An arginine stands out in this site on a bacterial DUF3386 family protein: a charged residue on a strand, among largely hydrophobic neighbours. The binder is a nanobody. All structures and binding outcomes here come from computation, not measurement.

Target: MEHTAAIDTQTTVADDPQARALLQRAFESTARWQADFRGFSADLTVNTNGQQVRGTVVVKGPREVTVQLPDEAIQKWAQEQIGMIAVHRAPRKFEESDGKHRLTMEAGEDHPLGRRLDIHGDGMQSFYRIKDNRITQINRKMPHVAFTINVEESSTTQDQKQLTTKYTVYYFAPQDAKLRNVESFTDTHVRVGNSDLPATRRIISYENGAVLVRTLTFTNHKLLV

Starting nanobody: EVQLLESGGGLVQPGGSLRLSCAASGFFVSLYPMSWVRQAPGKGPEWVSGILPTGNLIYYADSVKGRFTISRDNSKNTLYLQMNSLRAEDTAVYYCAKADFDLFDSEYKIYRGQGTLVTVSS

The arginine is target R140. Numbering runs sequentially along each chain, without an antibody scheme. Each variant is built from and compared with the incumbent, the best design so far.

## Positions 105 and 106

Problem: In CDR3, what do D to I at position 105 and S to P at position 106 do to the complex?

Solution: They are predicted to strengthen it, and both are kept. Isoleucine rests against target R92, giving up aspartate's salt bridge there and a backbone hydrogen bond to R140. Proline loses serine's hydrogen bond to target D98 but reaches H101, I119 and D122, its backbone bonding to H101. Broader packing may outweigh the lost bonds, though neither substitution is isolated.

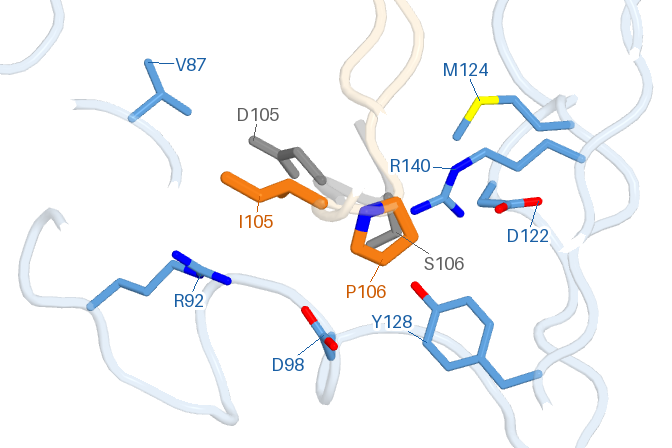
Substitutions at 105 and 106 (old side chains gray, new orange), with target residues including R92, D98 and R140 in blue. Throughout, dashed lines are the polar contacts of just the one model drawn; the discussion ignores those that don't recur across predictions.

## Position 28

Problem: Would F to Y at position 28, in CDR1, outcompete the incumbent?

Solution: Plausibly not; they are predicted to be evenly matched, so phenylalanine stays. Either ring lies against target K76, and the added hydroxyl finds no new partner.

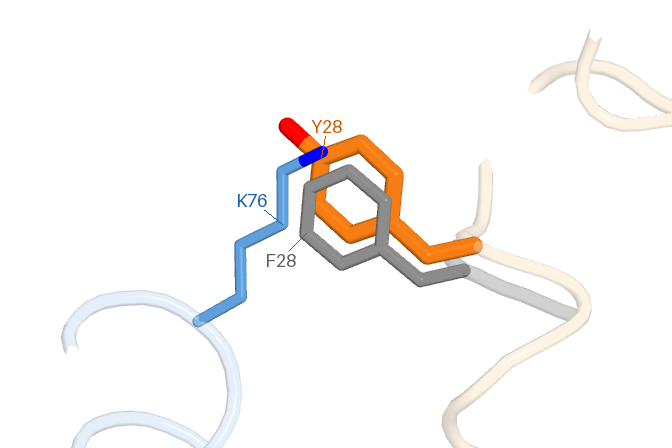
F to Y at position 28, beside target K76.

## Positions 28 and 108

Problem: Is F to L at position 28, with Y to R at position 108 in CDR3, affinity-enhancing, affinity-reducing or neutral?

Solution: Strongly affinity-reducing, as predicted; the incumbent stands. The phenylalanine touches target K76, and the tyrosine covers target H3, G123, M124, M142 and H144. The variant cannot be placed reliably. Arginine may suit the methionine-rich patch poorly, but either substitution could be responsible.

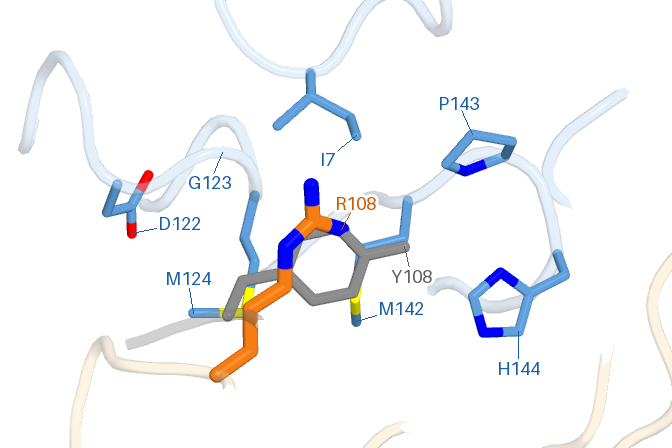
Y to R at position 108, near target M124, M142 and H144.

## Position 33

Problem: Is P to V at position 33, in CDR1, an upgrade?

Solution: Yes, a predicted upgrade, and it is adopted. Proline only grazes target H144, whereas valine fits against both H144 and V145. Its branched hydrocarbon plausibly fills this space better. CDR2 also adjusts, with binder N56 gaining a hydrogen bond to target R180's backbone.

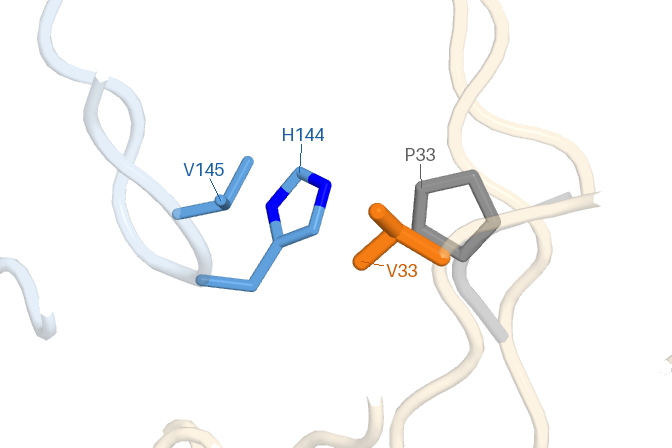
P to V at position 33, with target H144 and V145.

## Position 101

Problem: What does F to N at position 101, in CDR3, do to the strength of the complex?

Solution: It is predicted to weaken it, so phenylalanine remains. The ring spans target M142, V145 and F147, while asparagine reaches only M142. Nearby backbone bonds to target R140 also disappear. A small polar amide seems a poor cover for this greasy surface.

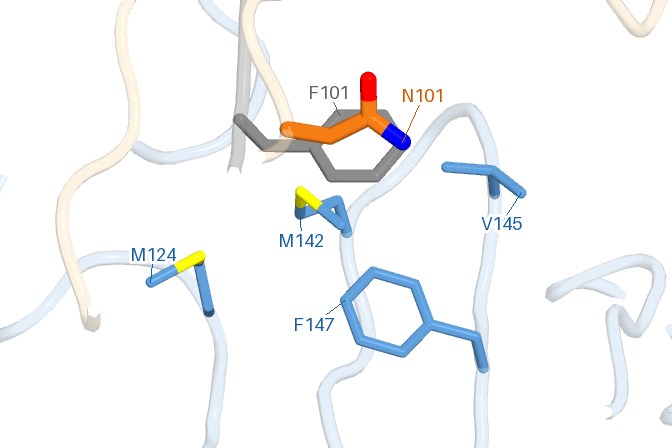
F to N at position 101, with target M142, V145 and F147.

## Position 103

Problem: Would L to Y at position 103, in CDR3, outcompete the incumbent?

Solution: Yes, it is predicted to, and it takes over. Tyrosine retains leucine's contacts with target R140, F147, I149 and V169, adds Y167, Y171 and F185, and hydrogen-bonds to Y171 and E183. An aromatic pocket with a polar edge apparently suits a hydroxyl-tipped ring, even though binder F104 loses some contact.

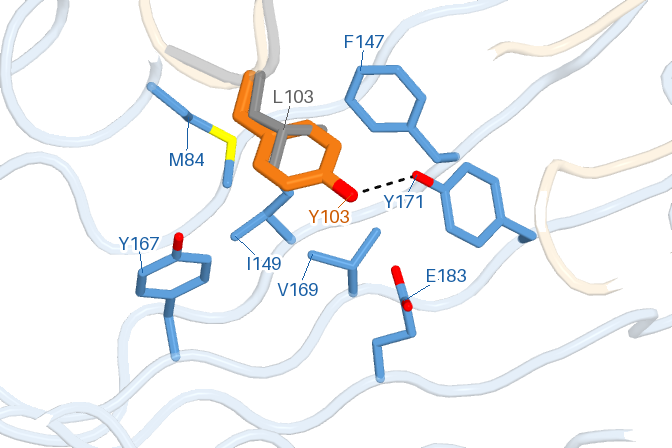
L to Y at position 103, among target F147, Y167, Y171 and E183.

## Positions 56, 104 and 108

Problem: How would you classify the effect on affinity of N to I at position 56, F to R at position 104 and Y to R at position 108?

Solution: The computed effect is sharply affinity-reducing, and none is kept. In the incumbent, the CDR2 asparagine bonds to target R180's backbone, the phenylalanine meets target H88, I138 and Y167, and the tyrosine covers the methionine patch. No dependable pose emerges for the variant. Burying charges is a plausible cost, but the causes cannot be separated.

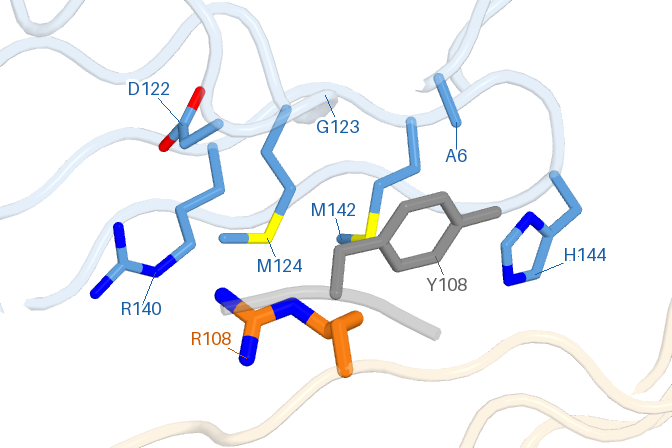
Y to R at position 108, overlaid on the incumbent's pose near target M124, R140 and M142.

## Positions 52 and 58

Problem: Is L to S at position 52, with I to E at position 58, an upgrade?

Solution: No, a large predicted downgrade, and both are dropped. In CDR2, leucine leans on target Y171 and R180, and isoleucine on target V145 and A173, with a backbone bond to R180. Neither replacement holds a consistent contact, suggesting that this surface prefers hydrophobic bulk.

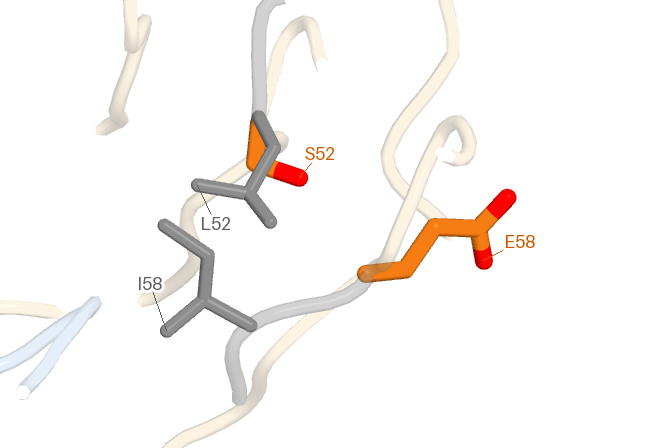
Substitutions at 52 and 58, with the old binder overlaid on the new pose.

## Position 106

Problem: What does P to M at position 106 do to the strength of the complex?

Solution: It greatly weakens the modelled complex, so proline stays. Methionine reaches target M124 and Y128 but loses proline's packing and backbone bond with target H101. Binder D102 also loses its backbone bond to target R140. The long, flexible side chain may unsettle the loop.

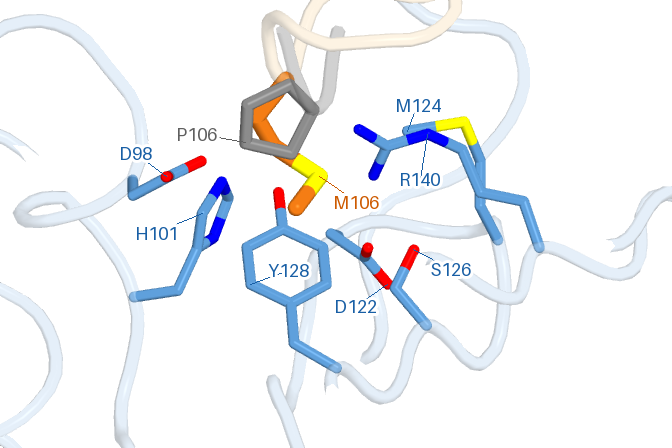
P to M at position 106, with target H101, M124 and Y128.

## Positions 52, 58 and 107

Problem: Would a variant with L to Q at position 52, I to R at position 58 and E to I at position 107 outcompete the incumbent?

Solution: No, it is expected to lose badly, and is set aside. Glutamine meets target V145 instead of Y171 and R180, while arginine finds no stable partner. Position 107 trades a salt bridge with target K100 for a faint touch on M124. Polar replacements in CDR2 are again suspect, although the lost bridge may contribute.

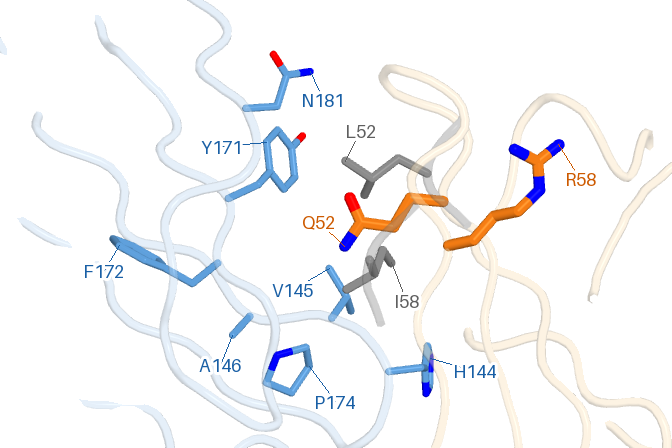
Substitutions at 52 and 58, near target V145, Y171 and N181.

## Position 31

Problem: Is L to E at position 31, in CDR1, affinity-enhancing, affinity-reducing or neutral?

Solution: Strongly affinity-reducing by prediction, so leucine is retained. It nestles against K76, W77 and E80 on a target helix, whereas glutamate merely brushes E80. Lost packing and repulsion between the acids are likely explanations.

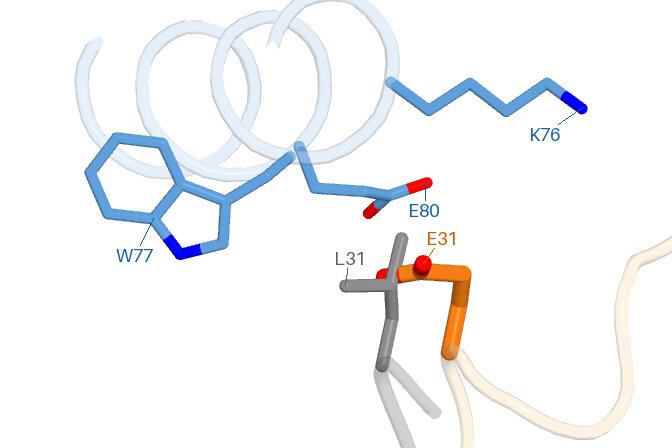
L to E at position 31, with target K76, W77 and E80.

## Positions 31, 35 and 108

Problem: Do L to Y at position 31, S to K at position 35 and Y to F at position 108 make an upgrade?

Solution: No, a steep predicted downgrade; the incumbent holds. Tyrosine adds bulk where leucine fits the helix, lysine adds charge where serine skims target H144, and phenylalanine lacks the hydroxyl available to bond with H144. The variant's pose is too uncertain for contacts to identify the cause.

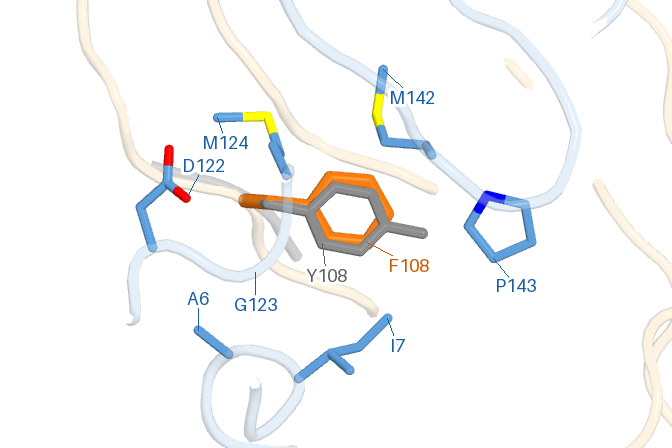
Y to F at position 108, near target G123, M124 and M142.

## Positions 57, 103 and 107

Problem: What do L to E at position 57, Y to A at position 103 and E to D at position 107 do to the complex?

Solution: They are predicted to weaken it severely, and are discarded. In the incumbent, the leucine hardly meets target R180, the tyrosine fills the aromatic pocket, and the glutamate pairs with target K100. The variant has no trustworthy pose. Emptying the pocket is a likely cause, though not tested alone.

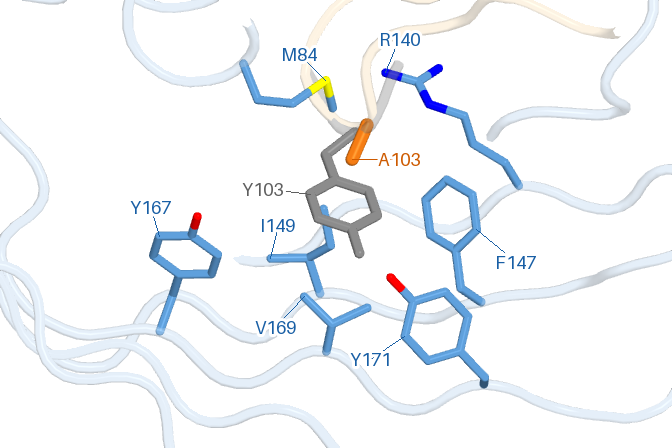
Y to A at position 103, among target F147, I149 and Y171.

## Positions 32, 102 and 106

Problem: Would a variant with Y to H at position 32, D to Q at position 102 and P to I at position 106 outcompete the incumbent?

Solution: Yes, it is expected to, and all are adopted. Histidine gives up most of tyrosine's contact with target E80. Glutamine exchanges a hydrogen bond to target H88 for packing against V87, keeping the backbone bond to R140. Isoleucine preserves proline's packing, adds target M124 and shifts its backbone bond from H101 to D98. Binder F104 gains contact too. A snugger CDR3 may explain the gain, but no single substitution can claim it.

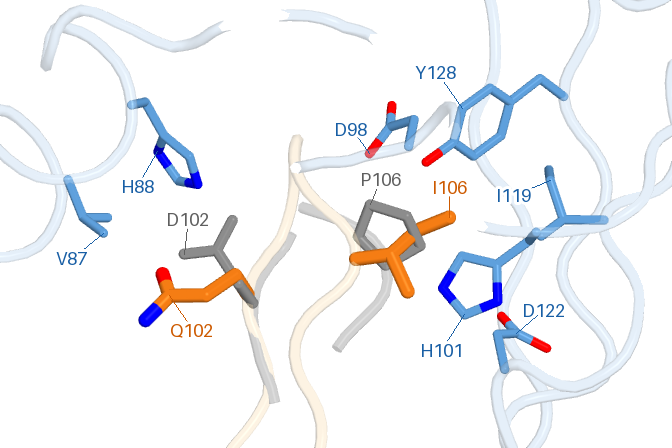
Substitutions at 102 and 106, with target V87, H88, D98 and H101.

## What the target favors

This last variant is the best overall, predicted to bind far better than the starting nanobody.

Final nanobody: EVQLLESGGGLVQPGGSLRLSCAASGFFVSLHVMSWVRQAPGKGPEWVSGILPTGNLIYYADSVKGRFTISRDNSKNTLYLQMNSLRAEDTAVYYCAKADFQYFIIEYKIYRGQGTLVTVSS

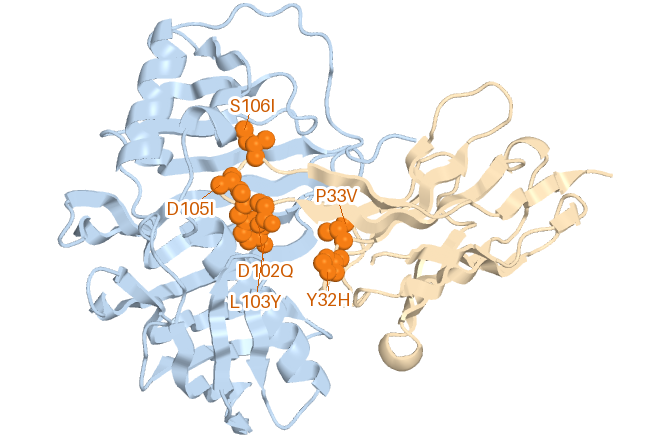
The final complex, with the target pale blue, the binder pale orange and side chains that differ from the start as orange spheres.

The predictions favor an aromatic CDR3: binder F101 over target M142 and F147, binder Y103 in the pocket bordered by target Y171, and backbone hydrogen bonds to target R140. Binder F104 and Y108 also look worth preserving, though they are replaced only in combinations. At position 106, proline and isoleucine appear in improved designs, alongside isoleucine at 105, while methionine fares poorly.

Around that core, the predictions favor aliphatic side chains at binder positions 31 and 33, and probably 52 and 58. Position 28 accepts phenylalanine or tyrosine. They argue against an acid facing target E80, against shrinking the central aromatics, and against polar or charged replacements on the hydrophobic patches.